Side-chain chemistry of a nanobody interface with the ribonuclease VapC

A mostly helical protein surface that mixes aliphatic side chains with charged and polar ones poses a chemical problem: a binder must cover the greasy parts while leaving the polar groups satisfied. Here the surface belongs to the bacterial ribonuclease VapC, possibly a single domain of it, and the binder is a nanobody of 112 residues. All structures and outcomes below come from computer modelling, and none has been tested in the laboratory.

Target sequence: MLVIDASALVLAVVDTTSRGAAVRQQLLSGVAAPHLVDAECGQALRGLVHRGVLPADRAATSLAAARDLVVQRYPVAPLQSRAWELRDNLSFYNATYVALAEVLDARLLTADRRLATAPGPECPIDLA

Starting nanobody sequence: EVQLVESGGGLVQAGGSLRLSCVASGITIKNKLMAWYRQPPGNERDWVATILADLTEYADSVKGRFTVSRDNAKNTLYLQMNSLEPEDTATYYCWDRRHRIWGQGTLVTVSS

A model of the two together, with the target as the first chain:
Amino acid sequence: MLVIDASALVLAVVDTTSRGAAVRQQLLSGVAAPHLVDAECGQALRGLVHRGVLPADRAATSLAAARDLVVQRYPVAPLQSRAWELRDNLSFYNATYVALAEVLDARLLTADRRLATAPGPECPIDLA
Amino acid sequence: EVQLVESGGGLVQAGGSLRLSCVASGITIKNKLMAWYRQPPGNERDWVATILADLTEYADSVKGRFTVSRDNAKNTLYLQMNSLEPEDTATYYCWDRRHRIWGQGTLVTVSS
């Protein structure tokens, strides 16, 4: 199973280029995420609407699609200790995704280049 | 209970067309990731097409010839297959990724 963060999940539901298509292909095998992914995805889509990049009705459709794509969600509280250890190199949000991928012995898929190259993670990280 | 039922398969000559249907019950397919797979005789299931909302992808072997779509009002997934070739002979399955549910399949035979 693959762990996905909000940046890659947003690509999967909005990007019409080959980049988005590649992400969607990877999601056929199933994806997991912490529960916070839903709030982060919603915030990112809201931002796209406010900037005029995406019409509100399309963003609502994308949000529903993103909700369905994540097969299994995990609570954040058990991940806090490891996320705290990573705090010097990663935002706490990013560290939470890394902590989940480490616990599950899974790969992390992200569109965030800084996360993909950061020192500290002990899981494989794929850049979308 | 979630159930997917495929139909529309049959015997068709090379160059012909068929439209497959997959009627879903127990779930609403709107905005969900749905897929078509096919299993050629004696072989494993191969991915054919994916639809997520209005985003579609196709295997290279069918791109340009097959079109996946859905009718939300009928809760039905479609696969339009044009320019059929003998290599397209297979049992075709629709698939709901969220619940990991397959339909029973519909056989398509393409004669040369």
């Amino acid at each position: 199973m693959l762990v996905i963060d909000a940046s890659a999940l947003v690509l999967a539901v909005v990007d019409t280029t080959s980049r988005g298509a590649a992400v969607r292909q990877q999601l056929l095998s199933g994806v997991a995420a912490p529960h916070l992914v839903d709030a982060e995805c919603g915030q990112a889509l809201r931002g796209l609407v406010h900037r005029g990049v995406l019409p509100a009705d399309r963003a609502a459709t994308s949000l529903a699609a993103a909700r369905d794509l994540v097969v299994q969600r995990y609570p954040v509280a058990p991940l806090q200790s490891r996320a705290w250890e990573l705090r010097d190199n990663l935002s706490f949000y990013n560290a939470t995704y890394v902590a989940l991928a480490e616990v599950l012995d899974a790969r992390l898929l992200t569109a965030d280049r800084r996360l993909a190259t950061a020192p500290g993670p002990e899981c494989p990280i794929d850049l979308a | 209970e979630v159930q997917l039922v495929e139909s529309g398969g049959g015997l068709v000559q090379a160059g012909g067309s068929l439209r497959l249907s997959c009627v879903a019950s127990g779930i609403t397919i709107k905005n969900k990731l749905m897929a078509w797979y096919r299993q050629p005789p004696g072989n494993e299931r191969d991915w054919v097409a994916t639809i997520l909302a209005d985003l579609t992808e196709y295997a290279d072997s069918v791109k340009g010839r097959f079109t996946v779509s859905r009718d939300n009002a009928k809760n039905t997934l479609y696969l339009q297959m044009n320019s059929l070739e003998p290599e397209d002979t297979a049992t075709y399955y629709c698939w709901d990724r969220r619940h990991r549910i397959w339909g029973q399949g519909t056989l398509v035979t393409v004669s040369s």

Numbering is sequential along each chain and follows no antibody scheme. Every substitution is made in the nanobody, and each variant is built from and compared with the best design so far, initially the starting sequence.

N31K alters a CDR1 asparagine that only grazes target Thr61, Ala64 and Ala65. The variant comes out behind in the prediction and is dropped. The lysine rests against Thr61, while binder Leu33 loses contact with target Leu28. A long, charged side chain may be poorly suited to this small, uncharged stretch of helix.

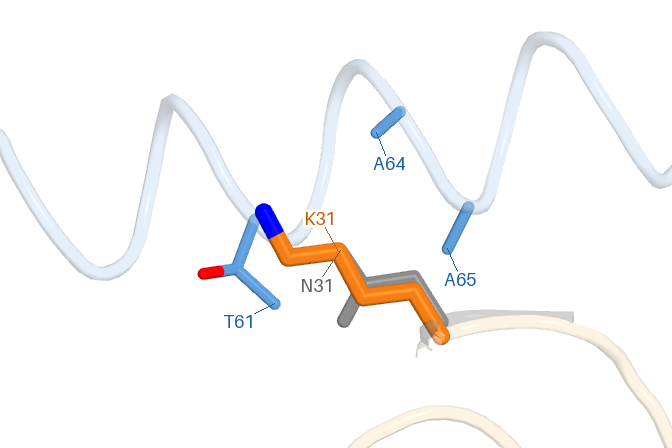
N31K beside target Thr61, Ala64 and Ala65, with the old side chain in gray, the new one in orange and target residues in blue. Dashes in these pictures mark polar contacts in a single prediction; only those that persist from model to model count as bonds in the text.

R97I replaces a CDR3 arginine that hydrogen-bonds to the backbone of target Leu27 and Leu69 and lies against Leu28. It is inferior by the score. Isoleucine touches Leu28 and Gly30, but its side chain cannot form hydrogen bonds, which probably explains the setback. Elsewhere, binder Trp95 gains a bond to the Leu28 backbone and binder Leu33 loses its backbone bond to target Asp68.

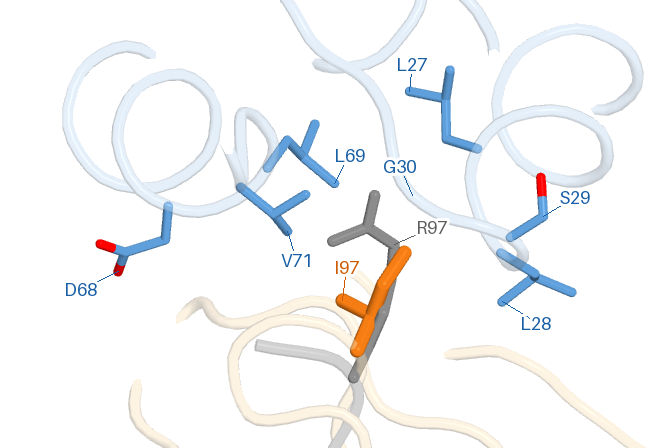
R97I with target Leu27, Leu28, Gly30 and Leu69.

A53L enlarges a CDR2 alanine that scarcely reaches target Thr61. The substitution is predicted to be helpful and enters the best design so far. Leucine meets target Val13, Arg58, Thr61 and Ala65, suggesting that it fills space the methyl group leaves empty. Neighbouring contacts shift as well: binder Leu33 gains target Leu27 but loses its bond to Asp68, and binder Arg98 no longer sits close to the like charge of target Arg73.

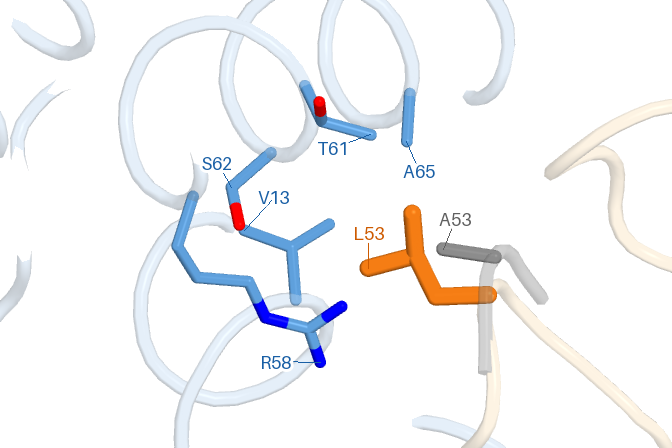
A53L among target Val13, Arg58, Thr61 and Ala65.

E57R reverses the charge of a CDR2 glutamate that contacts target Ala21 and forms a salt bridge with Arg24. This variant comes out far behind in the prediction. The new arginine lies along target Ala21 and Gln25 and no longer engages Arg24. The likely cause is that a complementary partner for Arg24 has given way to one that repels it.

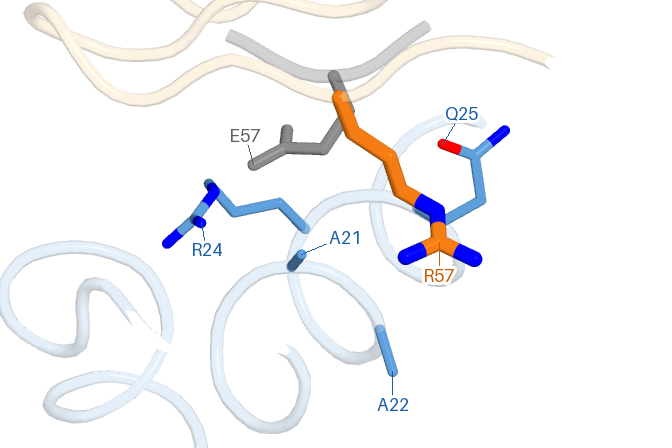
E57R near target Ala21, Arg24 and Gln25.

L53V shortens the newly installed leucine, which touches target Val13, Arg58, Thr61 and Ala65. The change is predicted to be harmless but offers no gain, so leucine stays. Valine contacts only Thr61. The full reach of leucine therefore seems unnecessary, and a modest increase in bulk over alanine may be enough.

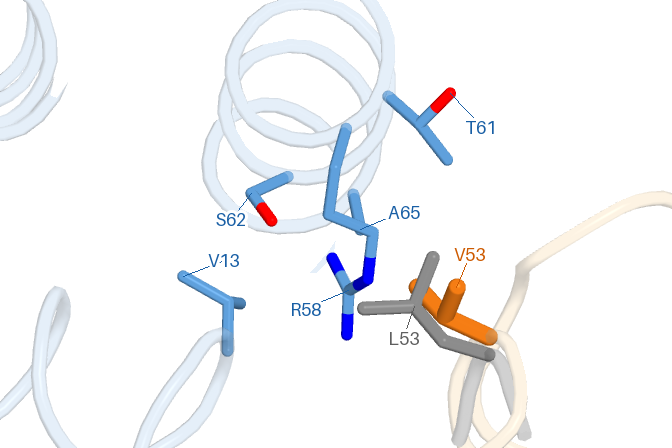
L53V with target Val13, Arg58, Thr61 and Ala65.

R98L removes a CDR3 arginine that by now only brushes target Asp68 and Val70. The variant is superior by the score and becomes the best design so far. Leucine settles against Asp68, although binder Leu33 loses its contacts with target Leu27 and Leu28. Shedding a flexible, poorly engaged charge may help, but the contacts alone do not account for the gain.

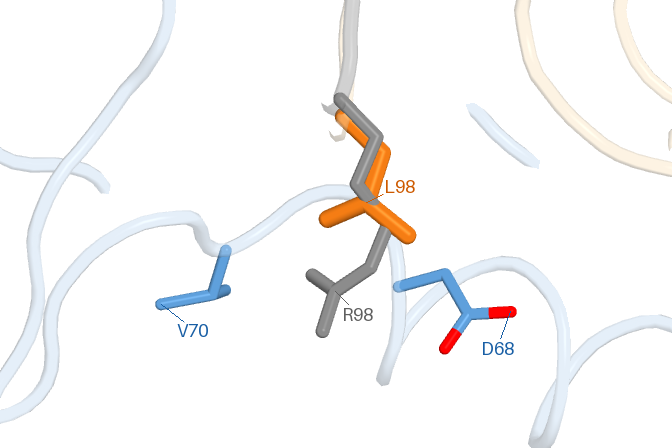
R98L beside target Asp68 and Val70.

R97Q returns to the arginine that bonds to the backbone of target Leu27 and Leu69 and contacts both of them along with Leu28. It comes out ahead in the prediction and is carried forward. Glutamine preserves both backbone hydrogen bonds and the Leu28 contact, and binder Leu33 regains Leu27 and Leu28, though a few other contacts lapse. Taken with R97I, this suggests that the position needs hydrogen bonding rather than charge, and that a compact, neutral amide supplies it more comfortably among the target's leucines.

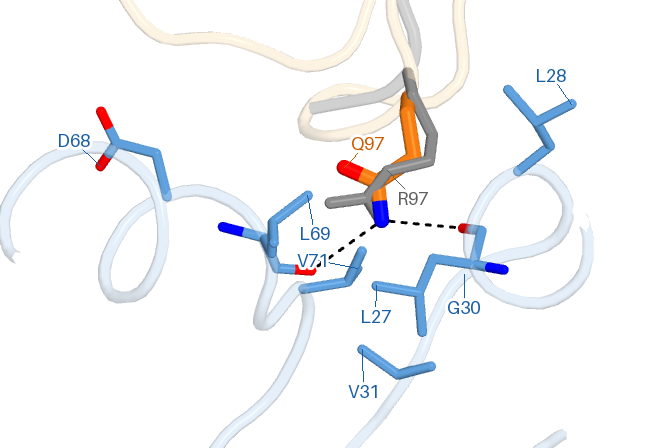
R97Q with target Leu27, Leu28 and Leu69.

L33K puts a charge in place of the CDR1 leucine nestled among target Leu27, Leu28 and Leu69. The substitution is predicted to be very harmful. Lysine still touches all three and adds a hydrogen bond to the backbone of target Arg24, but binder Trp95 loses its bond to Leu28 and binder Gln97 its contact with that residue. One hydrogen bond probably cannot repay the cost of taking a charged amine out of water and into a hydrophobic patch next to an arginine.

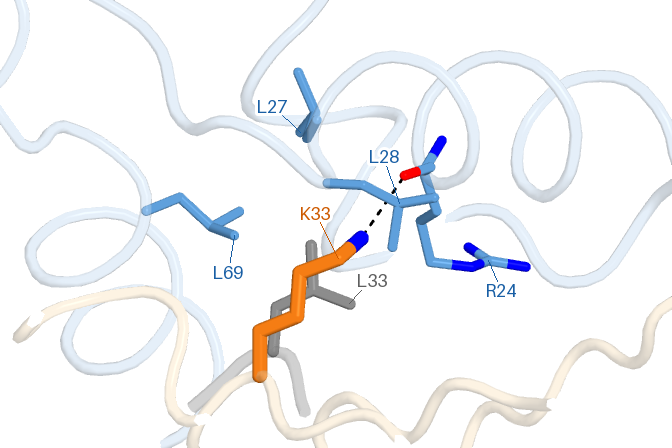
L33K among target Arg24, Leu27, Leu28 and Leu69.

L53V is tried again in the updated design, where the leucine contacts only target Ala65. The two designs are about level by the score, and leucine is retained. Valine again touches Thr61, and the salt bridge from binder Lys32 to target Asp68 disappears without evident cost. Either aliphatic side chain appears adequate at position 53.

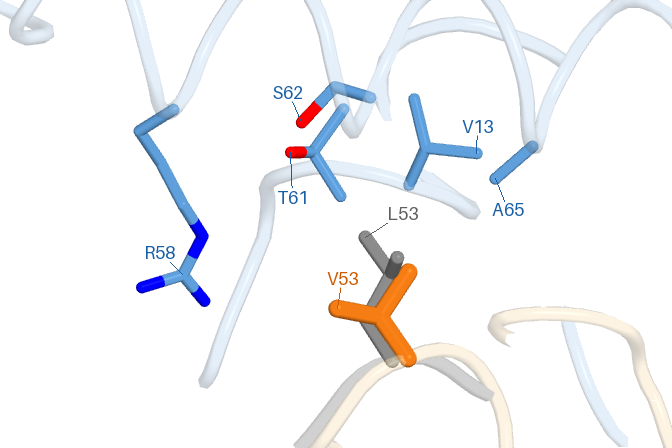
L53V in the updated design, near target Thr61 and Ala65.

E57Q neutralizes the glutamate that lies against target Ala21 and pairs with Arg24. The prediction places it about even with the best design so far, and it is not adopted. Glutamine keeps the Ala21 contact and hydrogen-bonds to the Ala21 backbone, to Arg24 and to Gln25. These bonds apparently make up for the salt bridge, so the large penalty of E57R more likely reflects the added positive charge or bulk than the missing negative charge.

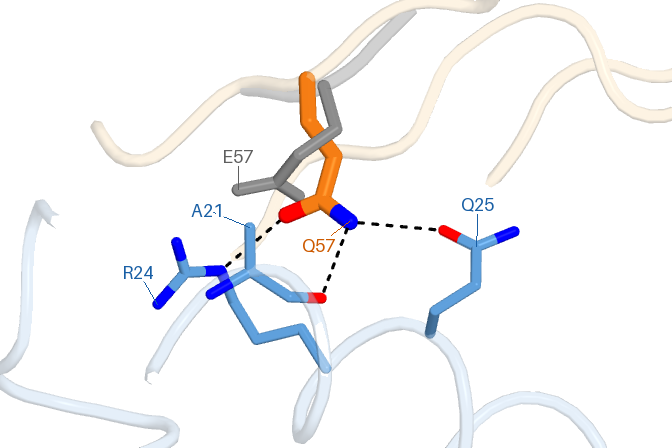
E57Q beside target Ala21, Arg24 and Gln25.

L33Y introduces an aromatic ring where leucine meets target Leu27, Leu28 and Leu69. It is predicted to be harmless, with no advantage, and Leu33 remains. Tyrosine holds all three contacts, leans on target Arg24 and hydrogen-bonds to its backbone. Lysine makes that backbone bond too, so the contrast between them points to charge as the problem, while a larger, neutral side chain fits.

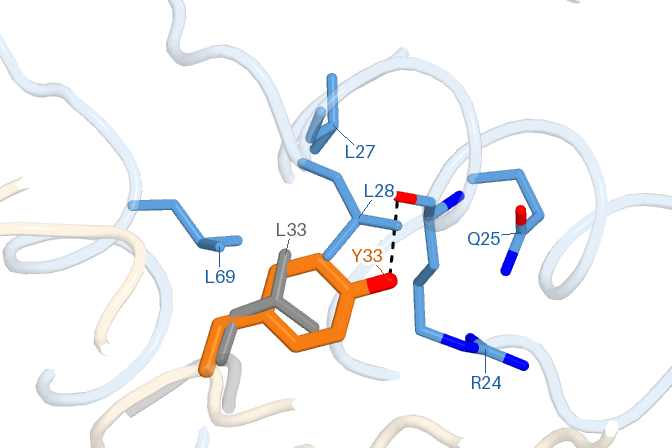
L33Y with target Arg24, Leu27, Leu28 and Leu69.

K32A truncates a CDR1 lysine that rests against target Asp68 and forms a salt bridge with it. The variant is neither superior nor inferior by the score, and lysine is kept. Alanine has no lasting contact with the target, while binder Asn31 picks up target Ala64. The salt bridge seems to contribute little, perhaps because water competes well for both charges.

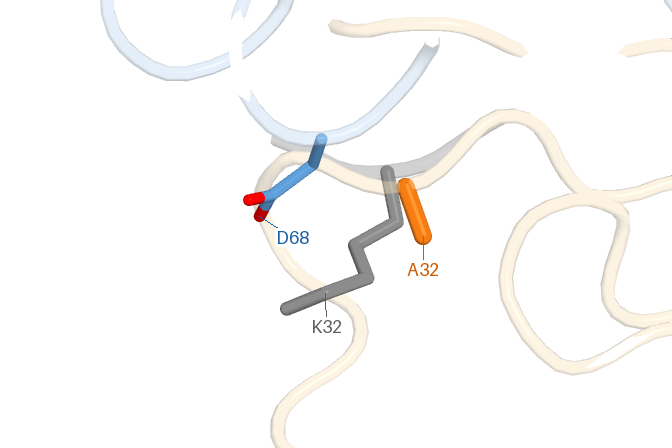
K32A opposite target Asp68.

D54N converts the CDR2 aspartate that pairs with target Arg58 into its amide. The outcome is essentially a tie in the prediction, leaving aspartate in place. Asparagine does not engage the target consistently, so this ion pair also appears dispensable.

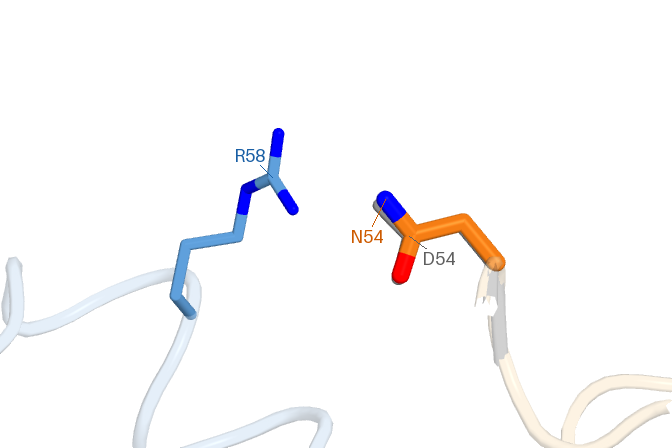
D54N opposite target Arg58.

T50P replaces a CDR2 threonine that hydrogen-bonds to target Gln25. The substitution is predicted to be harmful and is discarded. Proline and the binder's framework residue Trp47 both gain contact with target Leu28, but the bond to Gln25 is gone. Either that loss or the constraint proline places on the backbone could be responsible, and this variant cannot separate the two.

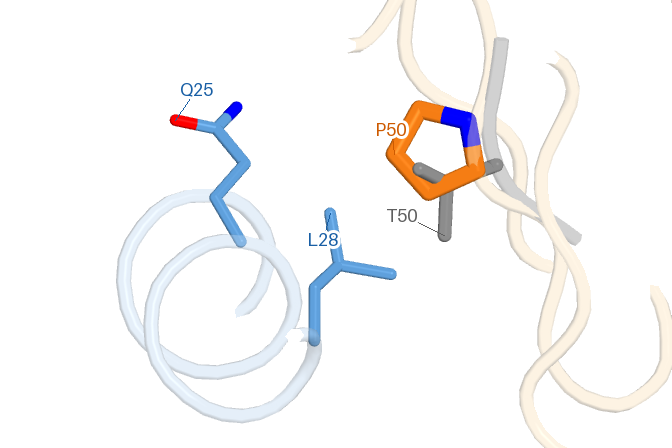
T50P near target Gln25 and Leu28.

N31S shrinks the asparagine, which now lies against target Ala65. It comes out level in the prediction and is not taken up. Serine touches target Ala64 and hydrogen-bonds to Asp68, an exchange of contacts that seems to matter little at this position.

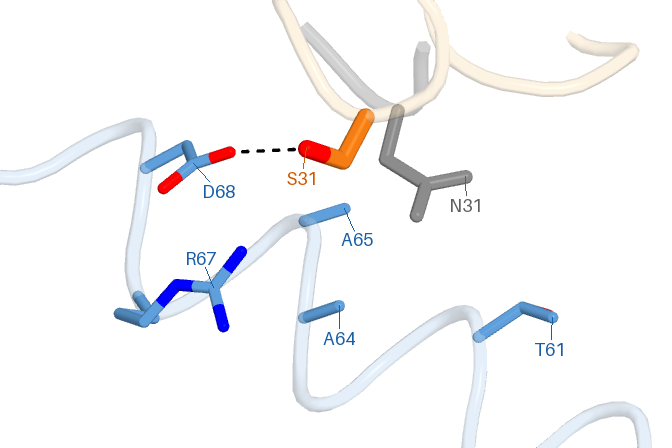
N31S with target Ala64, Ala65 and Asp68.

Q97I exchanges the glutamine that bonds to the backbone of target Leu27 and Leu69 and contacts Leu28. The variant is markedly inferior by the score. Isoleucine spreads over target Leu28, Ser29 and Gly30 but makes neither hydrogen bond. As with R97I, added nonpolar contact evidently fails to compensate for leaving those backbone groups without their partner.

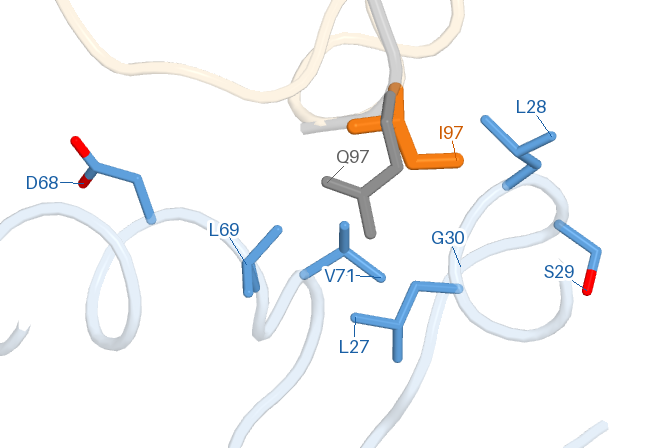
Q97I among target Leu27, Leu28, Ser29, Gly30 and Leu69.

N31V places a branched, nonpolar side chain where asparagine touches target Ala65. The change is predicted to be harmless but no better, so Asn31 stays. Valine contacts both Ala64 and Ala65. Small neutral residues seem interchangeable here regardless of polarity, unlike the lysine tried in the starting design.

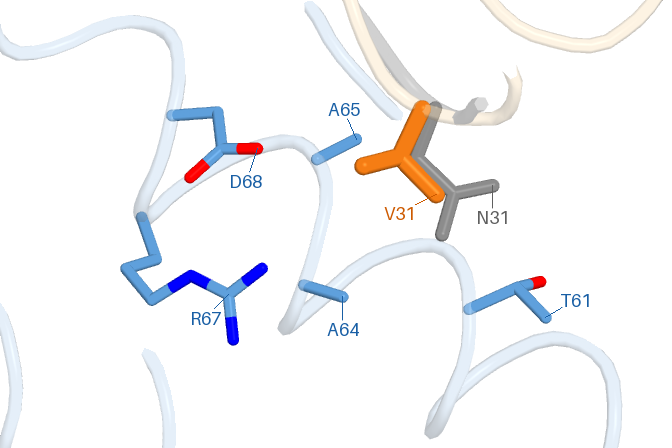
N31V beside target Ala64 and Ala65.

L52M alters a CDR2 leucine in contact with target Val13, Arg24 and Leu69. The score is little changed, and leucine is retained. Methionine reaches the same three residues, suggesting that hydrophobic bulk matters more here than exact shape. The salt bridge between binder Lys32 and target Asp68 again lapses without apparent penalty.

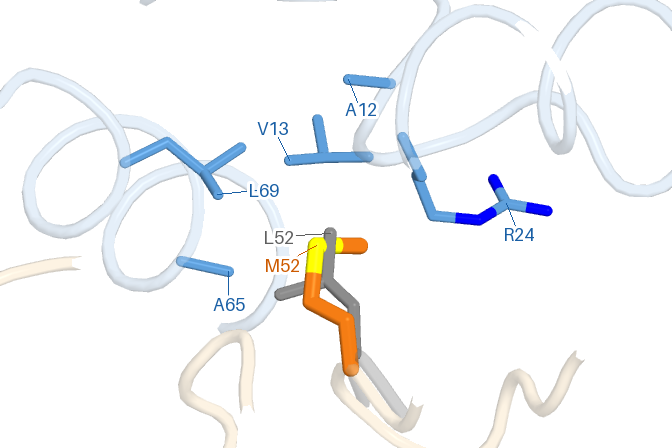
L52M with target Val13, Arg24 and Leu69.

D54P substitutes proline for the aspartate paired with target Arg58. It comes out behind in the prediction and is set aside. Proline makes no persistent target contact, but neither does the tolerated asparagine. The penalty therefore probably arises from proline's effect on the shape of the CDR2 loop rather than from the missing salt bridge.

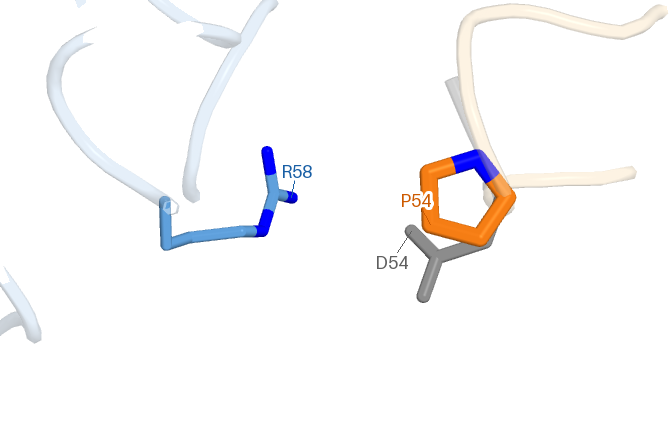
D54P opposite target Arg58.

The best design overall carries A53L, R98L and R97Q. It comes out far ahead of the starting nanobody in the prediction, and its interface is modelled with confidence.

Final nanobody sequence: EVQLVESGGGLVQAGGSLRLSCVASGITIKNKLMAWYRQPPGNERDWVATILLDLTEYADSVKGRFTVSRDNAKNTLYLQMNSLEPEDTATYYCWDQLHRIWGQGTLVTVSS

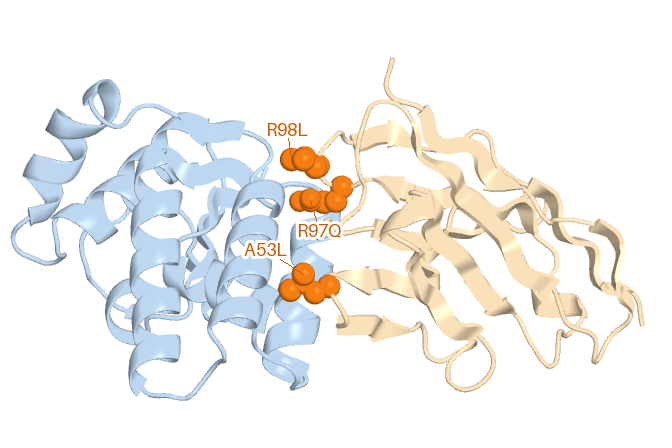
The final complex, with the target in pale blue, the binder in pale orange and the side chains that differ from the start as orange spheres.

Against this target, the predictions favor hydrophobic cover combined with well-placed hydrogen bonds. Binder position 33 suits a neutral, largely nonpolar side chain, leucine or tyrosine, against target Leu27, Leu28 and Leu69. Position 97 needs to hydrogen-bond to the backbone of Leu27 and Leu69, with glutamine preferred to arginine. Position 57 suits glutamate or glutamine as a partner for target Arg24. Around these, the predictions favor leucine or methionine at 52, leucine or valine at 53, leucine over arginine at 98, and keeping threonine at 50 for target Gln25. Position 31 accepts small neutral residues, and the salt bridges from 32 and 54 each appear optional. The substitutions to avoid are lysine at 33 and arginine at 57 above all, together with isoleucine at 97, lysine at 31 and proline at 50 or 54.